The target is a thermonuclease family protein from Nocardia, possibly a single domain of it.

Target sequence: MSRVIDGDTVAILRDSSEVKIRMLGLDTPETEDPRTPVQCFGAEAAHHATALLAHKRVLVRPDPSQDRTDRYGRLLAYVWVDGALFNLDQIAQGFGYEYTYSPSHPYRYQREFHAAARYARAHDLGLWSPATCNGVTD

Starting nanobody, numbered sequentially along the chain: QVQLVESGGGLVQAGGSLRLSCAASGSKNKTLFMGWYRQAPGKERELVAAIITSVGAAYYADSVKGRFTISRDNAKNTVYLQMNSLKPEDTAVYYCAALYEYDLDRYWGQGTQVTVSS

Co-folded model of the target and the binder:
């Protein structure tokens, strides 16, 4: 079972333990950091993730070229739901930014995620719209 | 076994048009991403145009925007690249590429040469 923490972070239950998953290549506006204000479009990104992922079976696959976990112990992974690569879809619809942690060692799908980001920006989707954030979420 | 077969390349004068096609076969899964890369002599392979299947989105590199149109025939698992107003700098080997559902691999065609003379 998946639980959505925010637009780029979910949790699954494994043997009564929660495992947090940070979606590779995706950076959605922040909603759950108590040290920062909720960013523009953060609630929308989390809501969209909830509508698509909550209570669904997902496939979670790490990228062998990247660290397996981040410094907070979250699993770094790609998430598929109903055949779709959710990390890519969030970017393509304007619910988050493409994110590359190490430009000299990019994750496997960086080129495709960049294409998705360029598409979302060019079509004023989601956070890119002048009616929402005009590309500025902080 | 996944196979991507490109066709439609050739020699054309500047200002002319070509239509590339790429037929995908050999997987029971649907594509997530299908697109065209190109590689000019002495340059790195670059993404030119693509369809992000899950949202039906068409991406274009800035260098081809307004001149190239990508489309897809879902029933035939085929993508097309209509290339109009061709320039000598469009000369390259054009490669079809695909990502599939549940699959981490990126698949490539063998490439088709496009040559634009002045």
């Amino acid at each position: 079972m998946s639980r959505v923490i925010d637009g780029d972070t979910v949790a699954i239950l494994r043997d009564s333990s929660e495992v947090k998953i940070r979606m590779l290549g995706l950076d959605t506006p922040e909603t759950e950091d108590p040290r920062t204000p909720v960013q523009c479009f953060g609630a929308e990104a989390a809501h969209h993730a909830t509508a698509l992922l909550a209570h669904k079976r997902v496939l979670v696959r790490p990228d062998p070229s990247q660290d397996r976990t981040d410094r907070y112990g979250r699993l770094l992974a790609y998430v598929w739901v109903d055949g779709a690569l959710f990390n890519l879809d969030q970017i393509a619809q304007g619910f988050g930014y493409e994110y590359t942690y190490s430009p000299s060692h990019p994750y496997r799908y960086q080129r495709e995620f960049h294409a998705a980001a360029r598409y979302a920006r060019a079509h004023d989707l989601g956070l890119w719209s002048p009616a929402t954030c005009n590309g500025v979420t902080d | 076994q996944v196979q991507l077969v490109e066709s439609g390349g050739g020699l054309v004068q500047a200002g002319g048009s070509l239509r590339l096609s790429c037929a995908a076969s050999g997987s029971k899964n649907k594509t997530l991403f299908m697109g065209w890369y190109r590689q000019a002599p002495g340059k790195e392979r670059e993404l030119v145009a693509a369809i992000i299947t899950s949202v039906g989105a068409a991406y274009y590199a800035d260098s081809v925007k307004g001149r190239f149109t990508i489309s897809r025939d879902n029933a035939k698992n085929t993508v097309y690249l209509q290339m109009n107003s061709l320039k000598p700098e469009d000369t390259a080997v054009y490669y079809c590429a695909a990502l599939y559902e549940y699959d981490l691999d990126r698949y490539w065609g063998q490439g088709t040469q496009v040559t634009v003379s002045s």

All structures and effects described here came from a structural model, so they are plausible predictions that no experiment has verified.

## Round 1: Y59G

The change Y59G, in the binder's CDR2, was predicted to diminish binding sharply. Y59 had rested against the target's helical residues A115 and R118. Glycine has no side chain to cover that surface, which may explain why the model could no longer place the binder reliably.

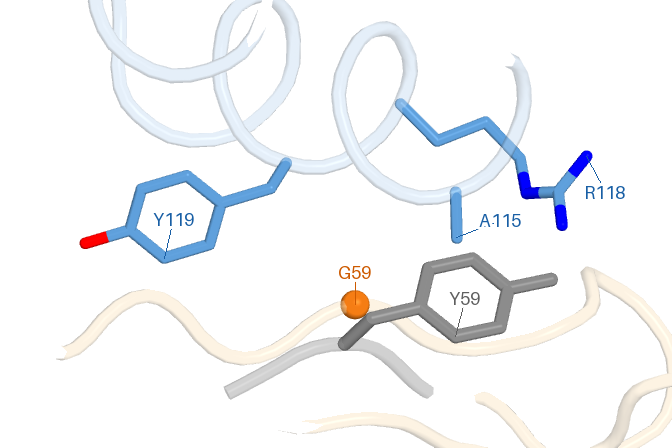
Y59G beside target A115, R118 and Y119, with the old side chain gray, the new one orange and target residues blue. Dashes in these pictures mark polar contacts in a single prediction; the text counts only contacts that most of the models share.

## Round 2: L104M

In CDR3, L104M was predicted to boost binding and became the running best. Leucine had packed against target Y78 and Y109. Methionine kept Y78 and the backbone hydrogen bond to Y109, while its packing shifted from Y109 to R61 and R108. Its longer, flexible chain probably suited the nonpolar stems of those arginines.

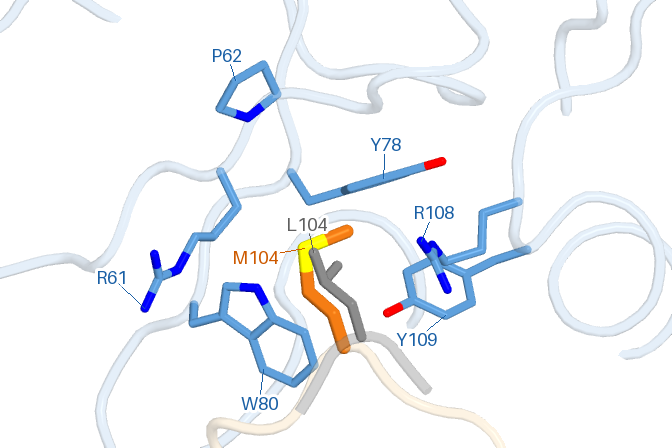
L104M among target R61, Y78, R108 and Y109.

## Round 3: D105Q and R106L

Together, the CDR3 changes D105Q and R106L greatly diminished predicted binding. Binder D105 had only grazed the target, but R106 had formed a salt bridge with target E112 and a hydrogen bond to the backbone of R108. Leucine can provide neither, a likely reason that no convincing complex emerged, although D105Q may have contributed.

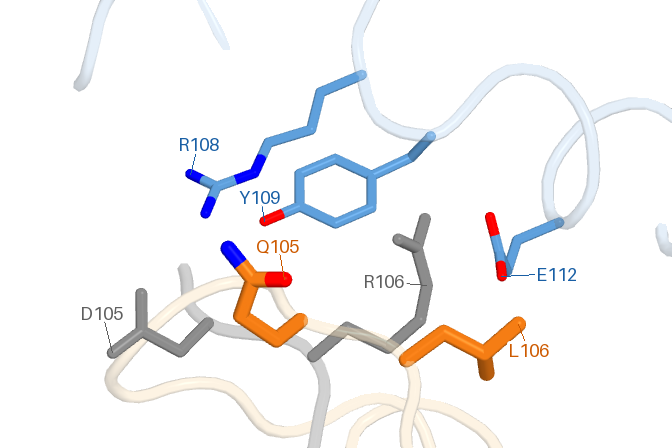
R106L and D105Q near target R108, Y109 and E112.

## Round 4: A58T and L99M

Pairing A58T in CDR2 with L99M in CDR3 was predicted to diminish binding. Binder position 58 still just brushed target Y119, and position 99 still lay against Y109 and E112. Binder Y102 even gained packing on target L59 and W80, so the contacts did not explain the decline.

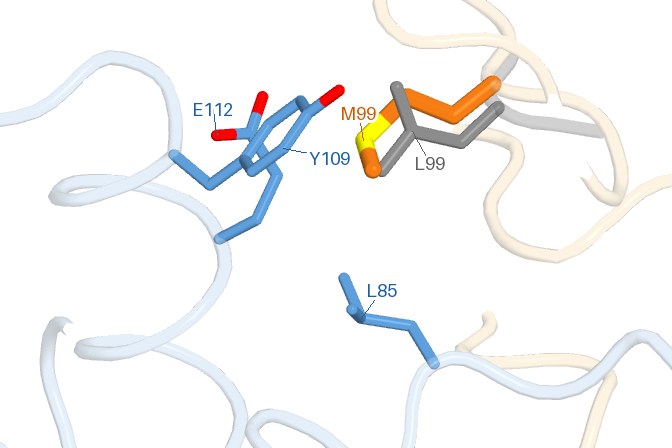
L99M beside target L85, Y109 and E112.

## Round 5: A57V and Y59I

Predicted binding diminished with A57V and Y59I, both in CDR2. Valine kept alanine's contact with target Y119, while isoleucine held A115 but exchanged R118 for Y119. The binder's framework residue D62 also lost its salt bridge to R118, perhaps outweighing the packing gained elsewhere.

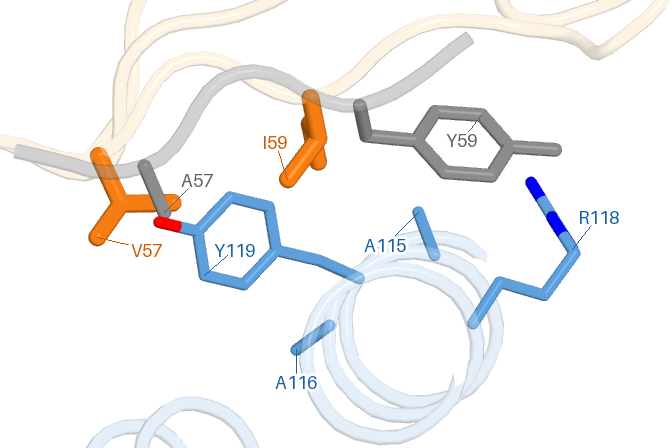
Y59I and A57V against target A115, R118 and Y119.

## Round 6: F33L and S54T

F33L in CDR1 and S54T in CDR2 were predicted to diminish binding severely. Binder F33 had packed against target E112, and S54 had hydrogen-bonded to D89. The variant had no dependable binding position. Losing the flat ring or crowding the hydroxyl with a methyl group could each have been responsible.

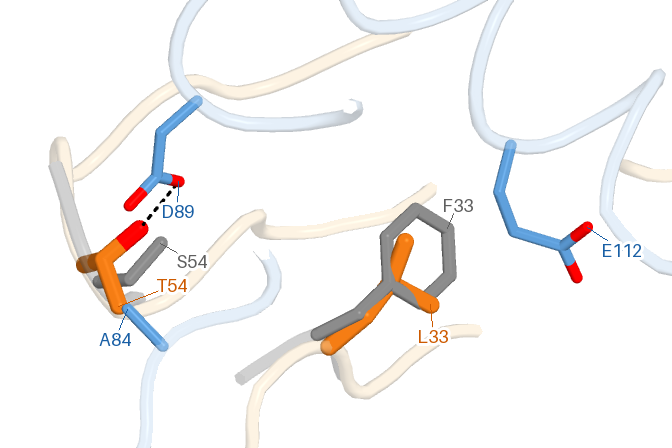
S54T and F33L near target A84, D89 and E112.

## Round 7: Y100T and R106Y

The CDR3 pair Y100T and R106Y diminished predicted binding by a wide margin. Binder Y100 had only skimmed target W80, whereas R106 had supplied the positive charge opposite E112. With both replaced, the model found no trustworthy arrangement, leaving the cause open.

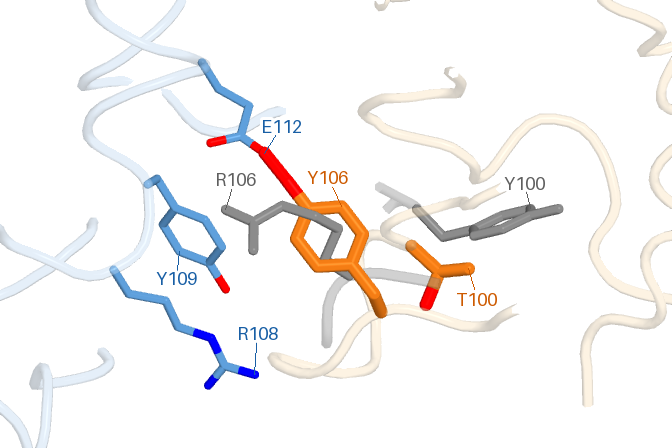
R106Y and Y100T near target R108, Y109 and E112.

## Round 8: Y100F and R106Y

With Y100F accompanying R106Y, binding was predicted to diminish relative to the running best. Binder Y106 packed against and hydrogen-bonded to target E112 but could form no salt bridge. Binder Y37 lost its hydrogen bond to E112, and M104 lost its hold on R61 and Y109.

The drop was smaller than in round 7, which differed only at position 100. Since F100 made no lasting target contact, its ring may have helped by supporting the binder's own loop.

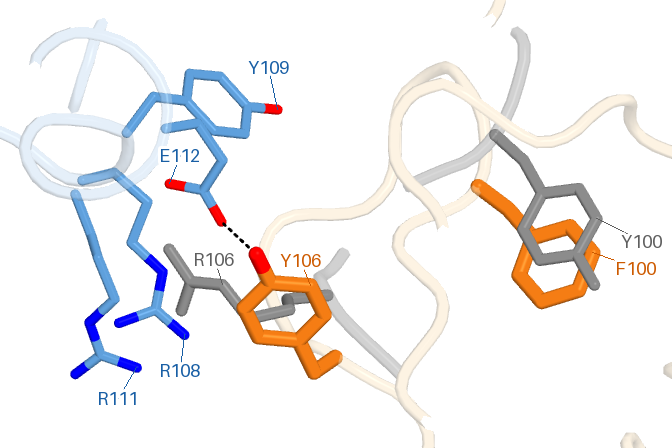
R106Y and Y100F near target R108, R111 and E112.

## Round 9: L32I and Y59G

Combining L32I in CDR1 with Y59G was predicted to boost binding, and both entered the running best. Isoleucine kept leucine's contact with target W80 and added L85, while binder Y102 also settled against W80. G59 gave up the tyrosine's packing and only grazed target A115 and Y119.

Y59G had fared badly alone in round 1, but the binder now carried I32 and M104. Better hydrophobic packing elsewhere may have made the tyrosine dispensable.

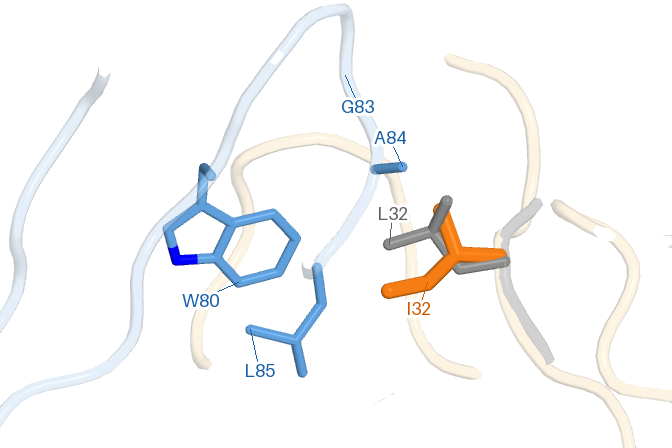
L32I beside target W80, A84 and L85.

## Round 10: F33Y and M104S

F33Y together with M104S was predicted to diminish binding. Binder Y33 kept target E112 and added A115. Serine retained a backbone hydrogen bond to Y109 but lost the one to R108, along with methionine's packing on R61, Y78 and Y109, probably being too small and polar for that surface. Hydrogen bonds from binder Y37 to target E112 and from binder Y102 to target G83 also disappeared.

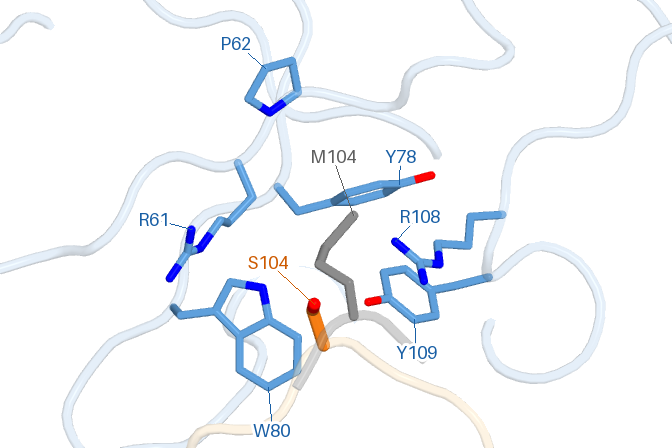
M104S among target R61, Y78, R108 and Y109.

## Round 11: M104I

On its own, M104I caused predicted binding to diminish steeply. Isoleucine kept the backbone hydrogen bonds and the packing on target Y78 and Y109, and added W80 and R108. It lost R61, however, and binder I32 lost W80. Branching next to the backbone may have fitted poorly, but these contacts hardly accounted for so large a drop.

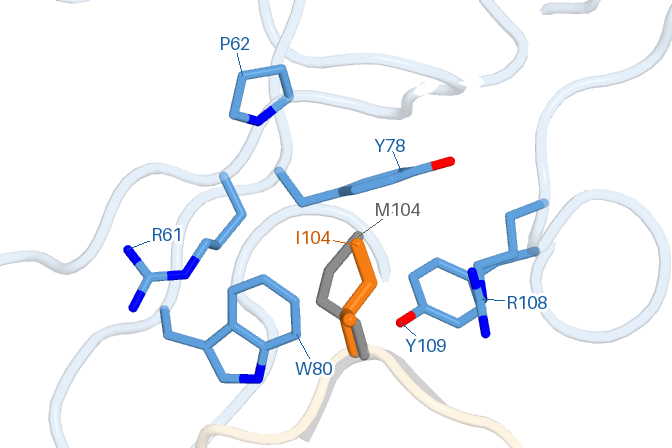
M104I among target R61, Y78, W80 and Y109.

## Round 12: L99A

The single change L99A was predicted to diminish binding greatly. Binder L99 had packed against target Y109, and after its shortening the model could not settle on a complex. The smaller side chain may have left a gap that the rest of this CDR3 could not close.

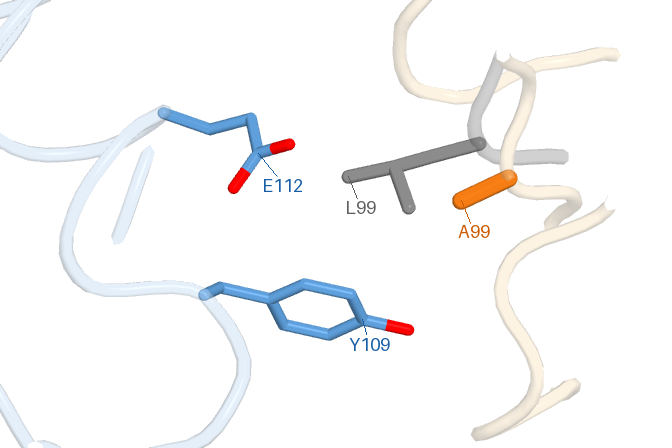
L99A beside target Y109 and E112.

## Round 13: F33N and E101L

Predicted binding diminished drastically with F33N and the CDR3 change E101L, and no reliable complex remained. Binder F33 had lain against target E112, and E101 against G83. One change made an aromatic position small and polar, and the other removed a charge, but their effects could not be separated.

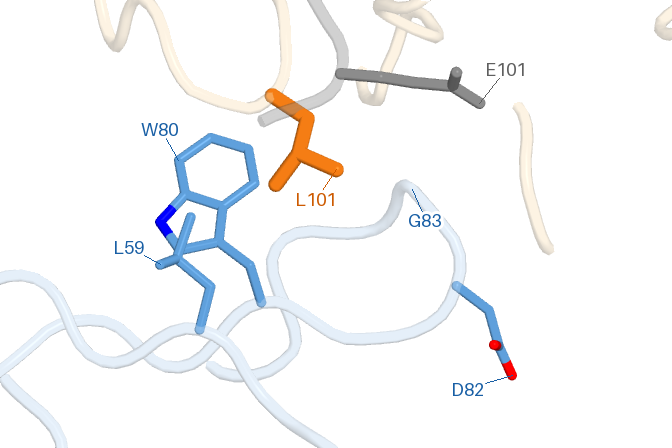
E101L near target L59, W80 and G83.

## Round 14: L99A and Y102G

L99A combined with Y102G in CDR3 was predicted to boost binding, giving a new running best. Binder A99 still touched target Y109. G102 surrendered the tyrosine's packing on L59, W80 and G83 and its hydrogen bond to the G83 backbone. Meanwhile, binder E101 gained target W80, F33 gained Y109, and D103 formed a backbone hydrogen bond to Y109.

Only Y102G distinguished this variant from round 12, so it offset the cost of L99A. Glycine's flexibility may have let the loop reseat itself.

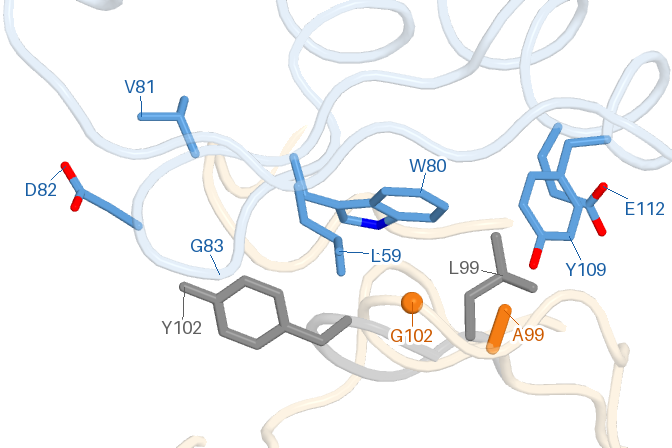
Y102G and L99A near target L59, W80, G83 and Y109.

## Round 15: I32T and M104P

The changes I32T and M104P boosted predicted binding and were carried into the running best. Threonine kept target L85 and replaced packing on W80 with a hydrogen bond. Proline kept Y78 and reached R61 and P64, giving up methionine's contacts with W80, R108 and Y109.

Binder D105 gained a backbone hydrogen bond to target Y109 and Y37 packed against E112, while V55 left Q93. Proline may have fixed a favorable loop shape, though neither change was tested alone.

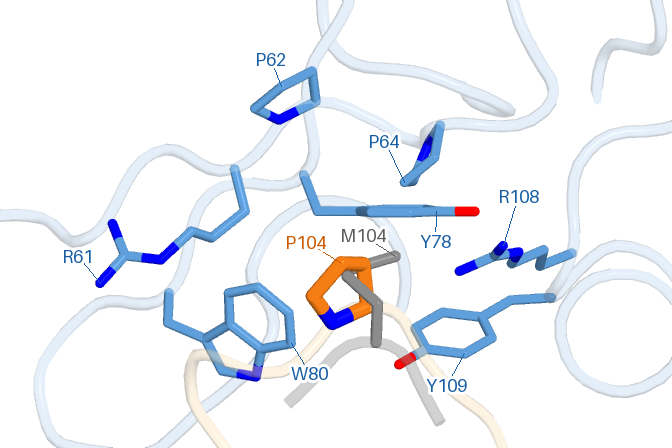
M104P among target R61, P64 and Y78.

## Round 16: I52R and E101R

Introducing I52R in CDR2 with E101R was predicted to diminish binding heavily. Binder I52 had sat against target L88 and A116, and E101 against L59, W80 and G83. Long, positively charged side chains probably suited these largely nonpolar patches poorly, and the model found no credible placement.

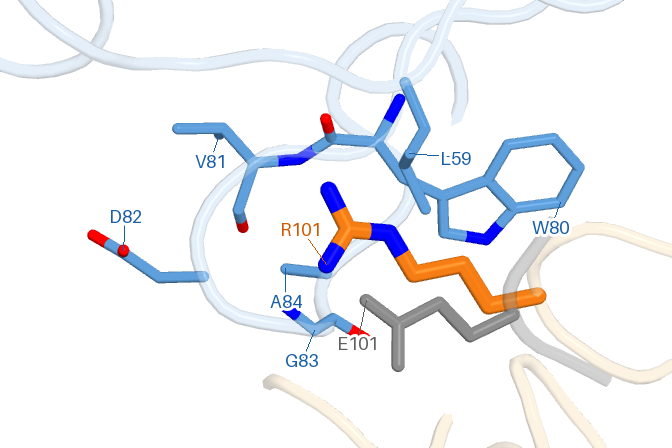
E101R, laid onto the earlier design's pose, near target L59, W80 and G83.

## Round 17: F33H and D105M

F33H with D105M strongly diminished predicted binding, leaving the binder's position uncertain. Binder F33 had packed against target Y109 and E112, where the smaller, more polar histidine may have fitted less well. D105 had bonded to Y109 through its backbone, which methionine could have disturbed indirectly.

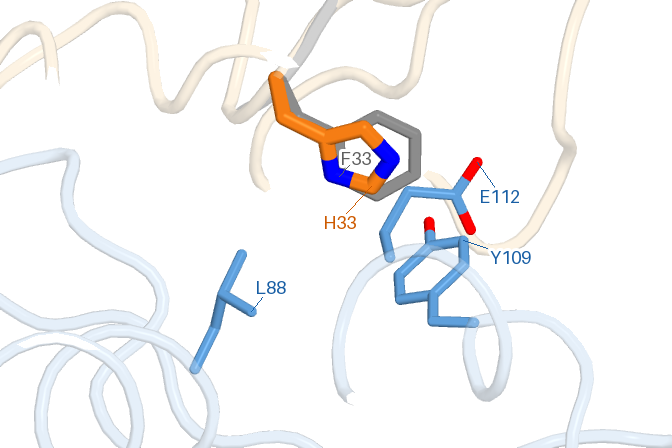
F33H, laid onto the earlier design's pose, near target L88, Y109 and E112.

## What the target wants

The best design overall came from round 15 and carried L32T, Y59G, L99A, Y102G and L104P. Its interface was modelled with confidence, and its predicted binding was far stronger than that of the starting nanobody.

Final sequence: QVQLVESGGGLVQAGGSLRLSCAASGSKNKTTFMGWYRQAPGKERELVAAIITSVGAAGYADSVKGRFTISRDNAKNTVYLQMNSLKPEDTAVYYCAAAYEGDPDRYWGQGTQVTVSS

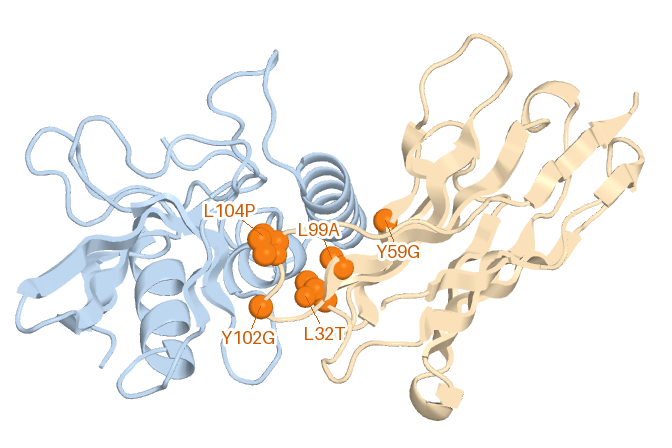
The final complex, with the target pale blue, the binder pale orange and side chains that differ from the start as orange spheres.

The predictions favor a binder that surrounds target E112 with a positive charge at 106, an aromatic ring at 33 and a hydrogen-bonding tyrosine at 37. Every variant replacing R106 or F33 fared worse, although each carried another change. Nearby, target Y109 takes packing from binder F33 and A99 and backbone hydrogen bonds from D103 and D105.

On the target's strands, the predictions favor methionine or, alongside T32, proline at binder position 104, against Y78 and R61. Binder T32 offers a hydroxyl to target W80 and packing to L85, while E101 covers L59, W80 and G83. Along the target's helices, the preferred design keeps hydrophobic I52 against L88 and A116, the small hydroxyl of S54 at D89, and A57 against Y119.

The predictions argue against isoleucine at binder position 104 and, less directly, against serine there, arginines at 52 and 101, and removing the charge at 106. They favor small side chains at 59 and 99 only in context: G59 was tolerated alongside I32 and M104, and A99 once G102 accompanied it.